# Binding a minibinder to translation initiation factor IF-6

The target is translation initiation factor IF-6 from Nanoarchaeota.

Target sequence: MKVKKADHISVPSIGIVMHMFEDFLVASESEKNNIEKMNIDIRKYYVELPIITPYFIEYDNKIIISSNAPEKLKEVLKKHFDIVEIDFIENLIGNIFLIGKNGIIYSHGKEKDVKKISEKLSLPAYKIKTKYLFGSISKLYNNKLLISQELSDKIIEKVREITGYIVDIGSINFGSPYLRYGIEINKEYLIIGKYSTGHEIVKVEEFFS

Starting binder: RRIRFSEFFERNLDPDDKEAKKIADELEKYYKSGDRKKAMDFFLKNFRKLAKHLSNSGGEVELLEFIATKLVVD

Modelled complex:
């Protein structure tokens, strides 16, 4: 696994403007020159959108996305994945939900809207009160979930029970809780936000290896 | 939880950033008109400008979370 700091990407939360899958990446067109400087040997799709990864969630080899997400993003994703569209008008789904084997976790959202995703995926939804949108503080790769160290042990144990993932805690970008967007990873590359410390990088690399 | 866009931006962006203040004022107009789609479209169009002037790491995600919450929850 090749570890790279994303020094050239315009934001420290690199996952806002790009997302790396096992065989391709999707990125904002505005980051094209910056991403090309990283010499990542992967197929690349550039779309004219200011954000990418907040629109969707990877789950069970599918993409969960709002029906109102941009069509040009859905067109790229449909080339590689089955898409599950949720009639979810206004939300950046990737920020809101953490989806696991035995349920969906959220901290904020209208029960009416949560029911739509819960029913579509046939998973119960669990509201866990935190100050963050629950999706944005968690990074999943290969059934391993790295989640914000700011959460209590009780919440972490609930997350383990509901998701069925291997769970550990961490931070990224010098203590930031926003793990979902500080880390982009596949079988070959680990791309980390530019403000991340050596301790943060080692934790992420060891946990996801 | 109805803080103004300008108030949120002052907490999370450079408070002397006149461009950010203009963007916040325009977002407030769209929000008050009830046109949440137009507010989101305007924010996303200007997201790159706002992100360049972040005062701390993670602020760009906090900005997205605030916008999503204000336009959806409210």

All structures and binding effects described here were predicted by computation, not measured experimentally.

## 1. R1Y/L44Y/E60W/E62F

In the starting binder, R1 had no stable contact, L44 lay against target P50 and I51, and E62 against target Y178. E60 hydrogen-bonded to target S13 and touched V11, P12 and I16. Predicted affinity decreased sharply, and no reliable binding mode emerged. Aromatic bulk may have crowded the interface, but no single mutation could be blamed.

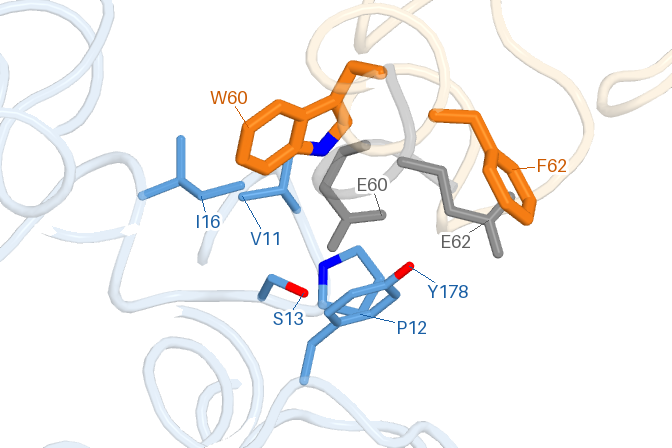
E60W/E62F overlaid on the parent's pose near target S13, I16 and Y178, with old side chains gray, new ones orange and target residues blue. Each close-up shows one of several predicted models, with close polar atoms joined by dashes; some don't hold up in repeat predictions, and the text doesn't count them.

## 2. L44R

L44, in helix 3, rested on target P50 and I51. With arginine there, predicted affinity was lower and the binder's placement uncertain. This nonpolar patch probably accommodates a charge poorly.

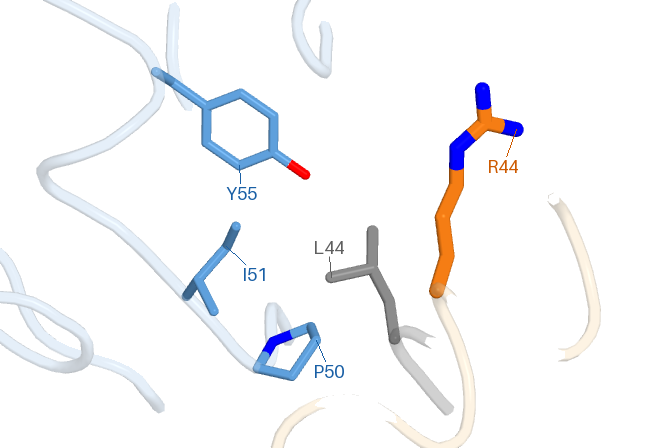
L44R overlaid on the parent's pose beside target P50, I51 and Y55.

## 3. G58T

Loop residue G58 only grazed target S13, S176 and Y178. Threonine was expected to enhance affinity, and this design became the parent. T58 contacted target N173 and S176 and hydrogen-bonded to the latter, apparently filling space that glycine had left empty.

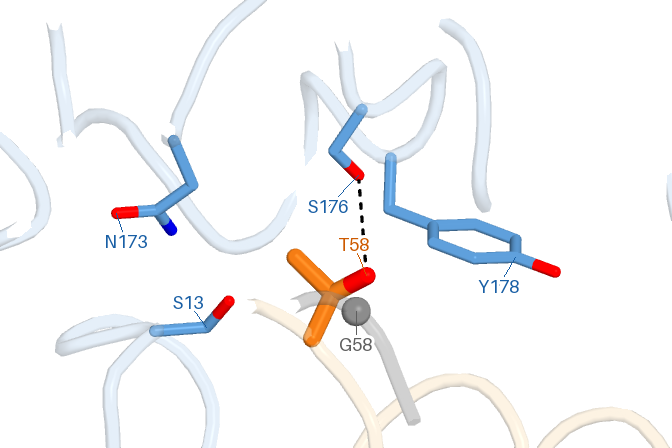
G58T with target S13, N173, S176 and Y178.

## 4. R48D

R48, in helix 3, formed a salt bridge with target E31, hydrogen-bonded to S10 and S30, and touched P50. Predicted affinity was far lower with aspartate, and the complex could not be modelled reliably. A short, negative side chain would probably miss the serines and repel target E31.

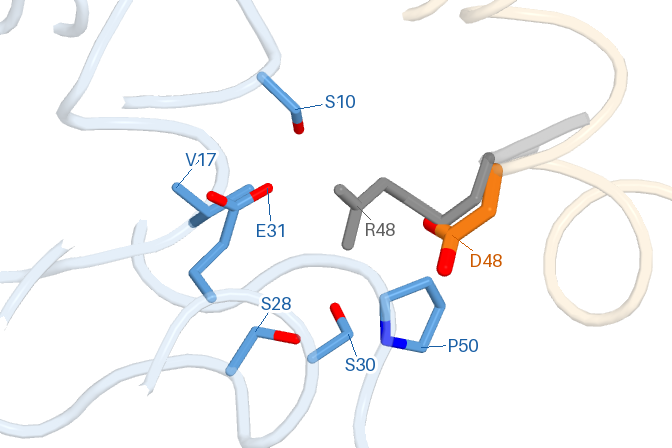
R48D overlaid on the parent's pose near target S10, S30 and E31.

## 5. E60H

E60, in helix 4, touched target V11 and P12 and hydrogen-bonded to the backbone and side chain of S13. The mutation was expected to reduce affinity. H60 kept those bonds, but binder V61, L64 and A68 lost contact with target Y181, I51 and L92, respectively. The ring may have disturbed the seating of the helix.

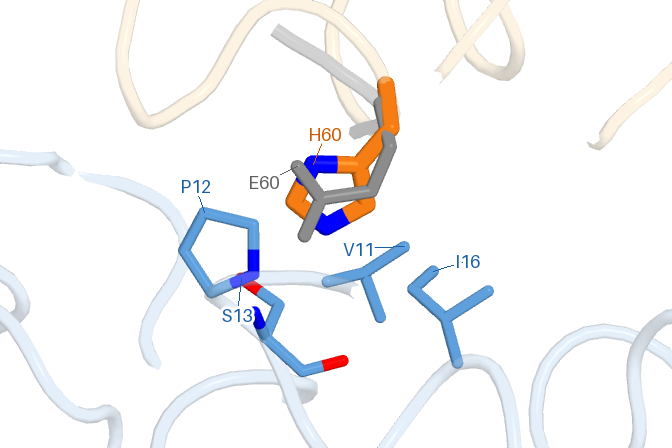
E60H with target V11, P12, S13 and I16.

## 6. D74K

The C-terminal D74 lay at the edge of contact with target K110. Reversing its charge lowered predicted affinity. K74 was equally peripheral, so the contacts explain little, although repulsion between the lysines is plausible.

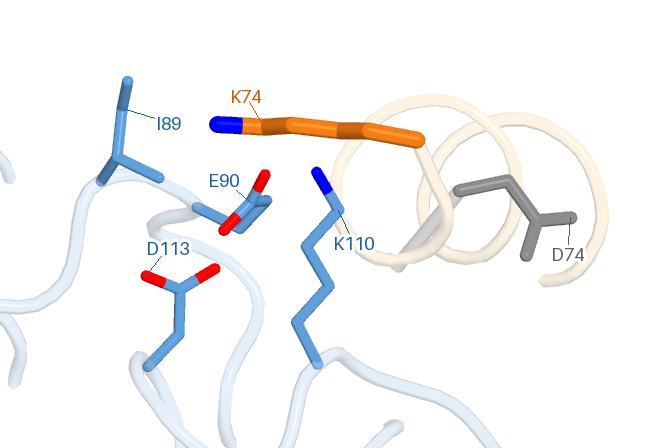
D74K near target E90, K110 and D113.

## 7. M40V/R48Y/E60S/V61L

M40 touched target L92, R48 paired with target E31, E60 bonded to target S13, and V61 sat among target I16, Y178 and Y181. Predicted affinity fell steeply, leaving no dependable pose. Losing the arginine was a likely contributor, given design 4, though the other mutations were not tested separately.

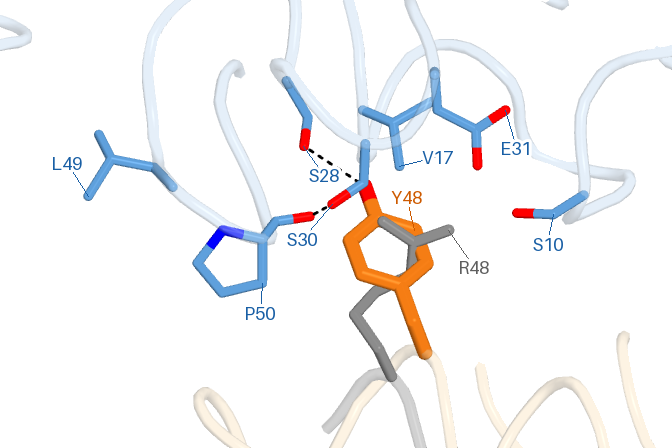
R48Y with target S10, S30 and E31.

## 8. V73E

V73, at the end of helix 4, contacted target I96, H108, G109 and L133. Predicted affinity was higher with glutamate, which was carried forward. E73 itself only brushed target H108, but binder T69 and V72 now reached that histidine, and L64 reached target L92. The benefit may have come from the helix settling differently.

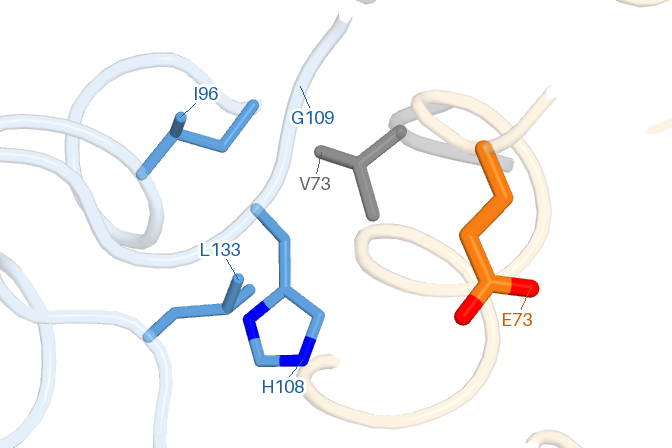
V73E with target I96, H108, G109 and L133.

## 9. L44F/S57A/E65L/I67L

L44 touched target I51, S57 bonded to the backbone of target N173, and I67 skimmed target L92. E65 hydrogen-bonded to target N95, S136 and the L133 backbone. Together, the mutations were expected to reduce affinity greatly, and no trustworthy pose was found. Leucine cannot reproduce the side-chain bonds of E65, one possible cause among several.

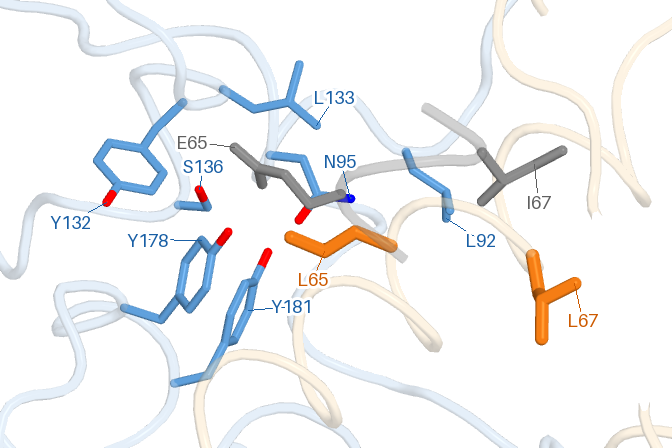
E65L/I67L near target L92, N95, L133 and S136.

## 10. K49F/E65D/V72I

K49 had no lasting contact, E65 made the bonds just described, and V72 met target F88, E90, I96, H108 and G109. Predicted affinity increased, making this the new parent. F49 stayed off the target, D65 still bonded to target N95 and S136, and I72 exchanged target E90 for N91. These conservative interface changes may have improved the fit, but their contributions were not separated.

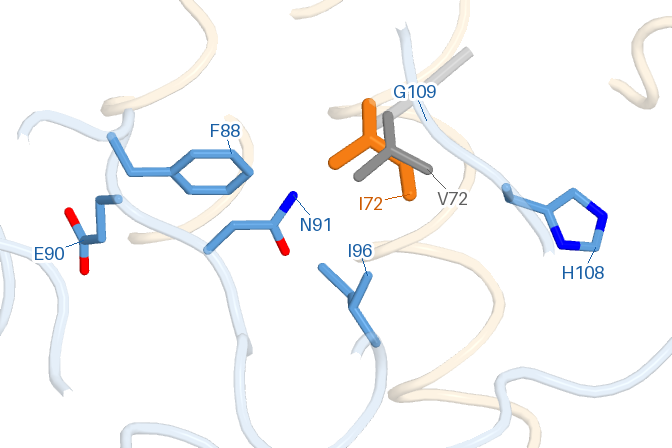
V72I among target F88, N91, I96, H108 and G109.

## 11. S57P/E60D/A68I/T69I

S57 touched target Y195, E60 bonded to target S13, the A68 backbone bonded to target N91, and T69 touched target H108. The combination had higher predicted affinity and replaced the parent. P57 and D60 preserved the Y195 contact and S13 bonds. I68 now nestled against target L92, N95, I96 and L133, while I69 added target L133. Greater hydrophobic burial is a plausible explanation, though no mutation was isolated.

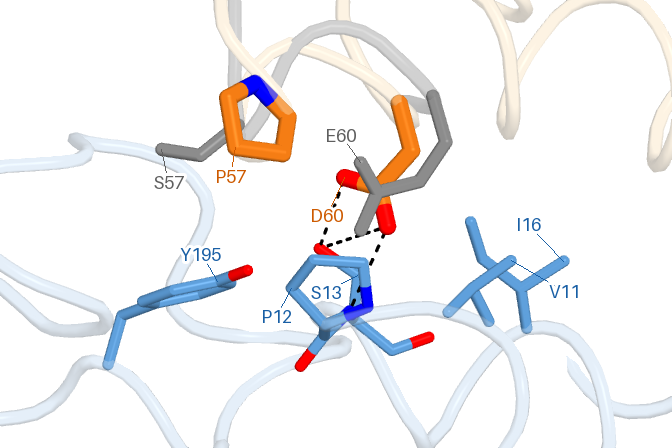
E60D/S57P with target S13, I16 and Y195.

## 12. R48E/D60P/I68L

R48 bridged to target E31, D60 bonded to target S13, and I68 covered the patch around target L92 and I96. Predicted affinity was much lower. The binder shifted: E48 retained only a bond to target S30, P60 lost the S13 bonds, and L68 lost target I96. Charge reversal at position 48 probably contributed, as in design 4.

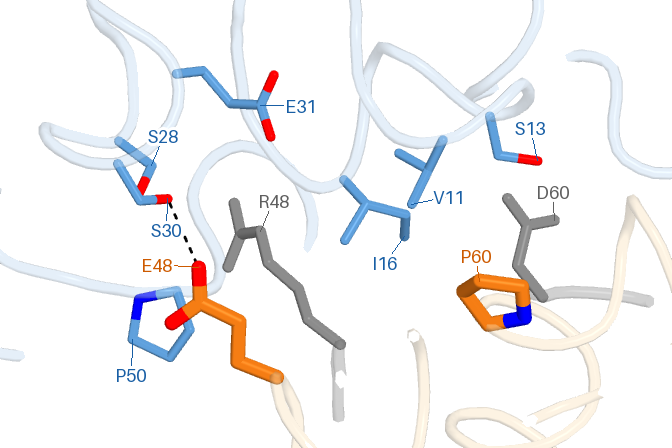
R48E/D60P near target S13, S30 and E31.

## 13. K21I/T58S/E73D

K21 made no steady contact, T58 touched target N173 and Y195, and E73 met target H108 and bonded to the G109 backbone. Predicted affinity decreased. I21 remained uninvolved and D73 kept the same contacts, whereas S58 traded its partners for target Y178. The missing threonine methyl group may have mattered.

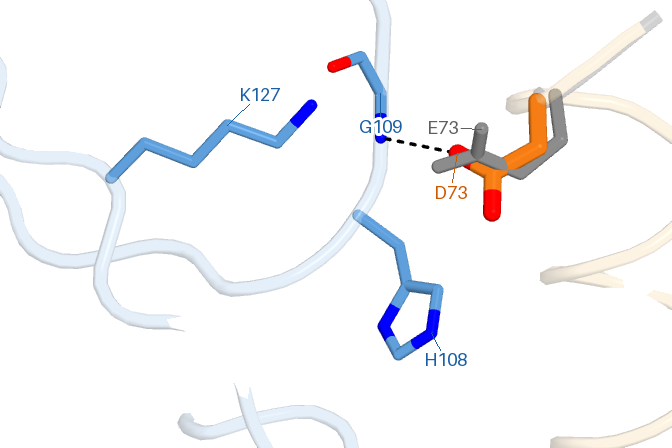
E73D with target H108, G109 and K127.

## 14. L44I

L44 lay against target I51. Its isomer left predicted affinity essentially unchanged and was not retained. I44 touched both target P50 and I51, suggesting that either aliphatic shape suits this patch.

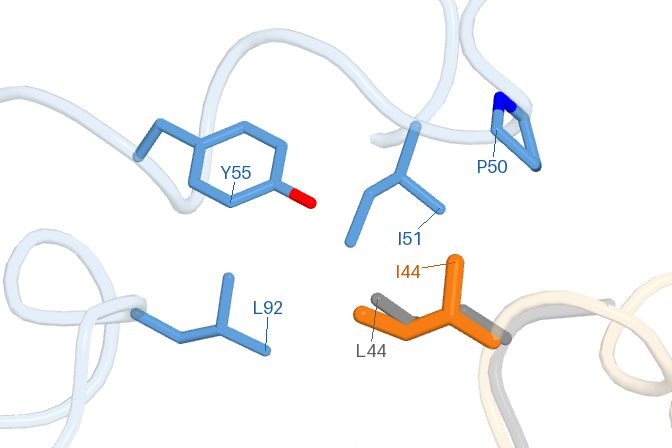
L44I beside target P50, I51 and Y55.

## 15. I68F

I68 contacted target L92, N95, I96 and L133. Phenylalanine was expected to reduce affinity. F68 gained target E90 but lost N95 and L133, so the flat ring probably fitted less well than the compact, branched side chain.

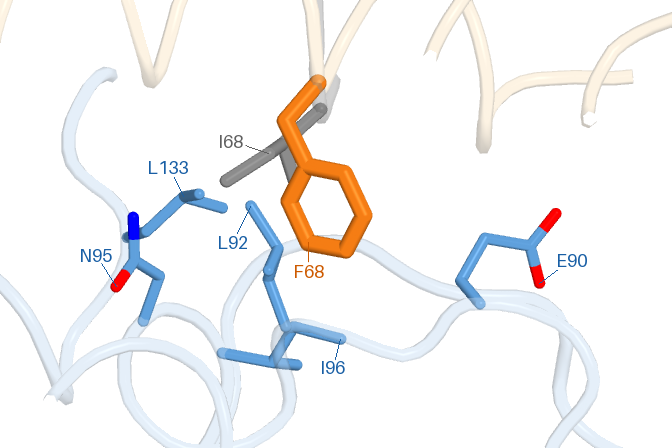
I68F with target E90, L92, N95, I96 and L133.

## 16. R36N

R36, in helix 3, made only glancing contact with target I89. Predicted affinity was about the same with asparagine, and the parent was kept. N36 had no stable partner, consistent with a peripheral position.

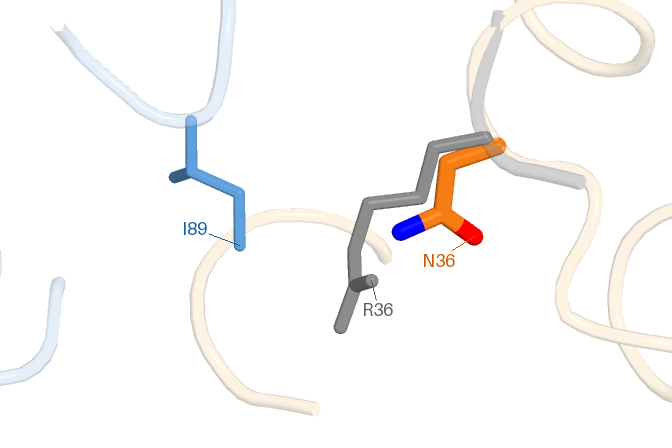
R36N near target I89.

## 17. D60A/E62K/I72L/E73D

D60 bonded to target S13, E62 touched target Y178, I72 lay against target I96 and its surroundings, and E73 bonded to target G109. Predicted affinity hardly changed, so the parent stood. K62 and L72 still touched target Y178 and I96, respectively, but the bonds to S13 and G109 disappeared. Those bonds may be dispensable, unless other changes compensated.

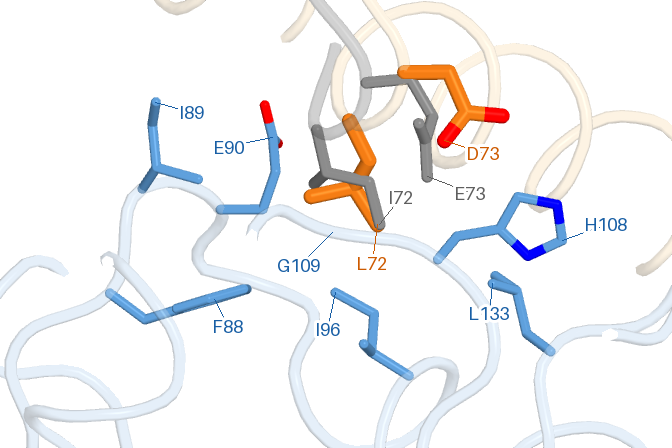
I72L/E73D with target F88, I96, H108 and G109.

## What the predictions favor

Design 11 was the best overall, with far higher predicted affinity than the starting binder and a confidently modelled interface. It carried K49F/S57P/G58T/E60D/E65D/A68I/T69I/V72I/V73E.

Final binder: RRIRFSEFFERNLDPDDKEAKKIADELEKYYKSGDRKKAMDFFLKNFRFLAKHLSNPTGDVELLDFIIIKLIED

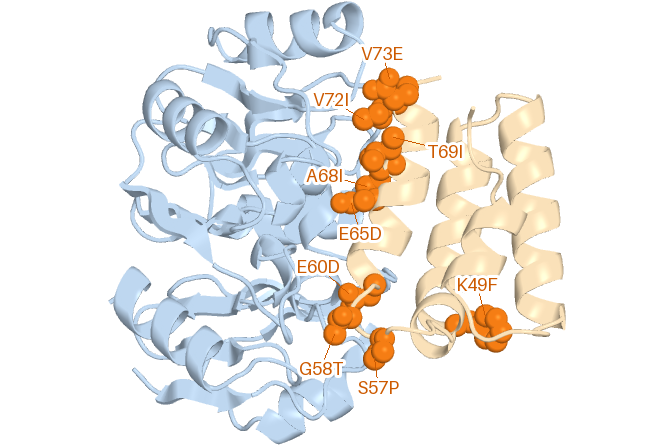
The final complex, with the target pale blue, the binder pale orange and mutated side chains as orange spheres.

On binder helix 3, the predictions favor arginine at 48, facing target S10, S30 and E31, and leucine or isoleucine at 44, against target I51. In the following loop, they favor threonine at 58, beside target N173.

Helix 4 carries most of the modelled interface. The best design placed valine at 61 against target I16, Y178 and Y181, and a carboxylate at 65 against target N95 and S136. Its isoleucines at 68, 69 and 72 covered the surface around target L92, I96, H108 and L133. At 73, glutamate was preferred to valine, while positions 36, 60 and 62 showed some latitude.

The predictions argue against replacing R48, especially with an acid, and against arginine at 44, histidine at 60, phenylalanine at 68 and lysine at 74.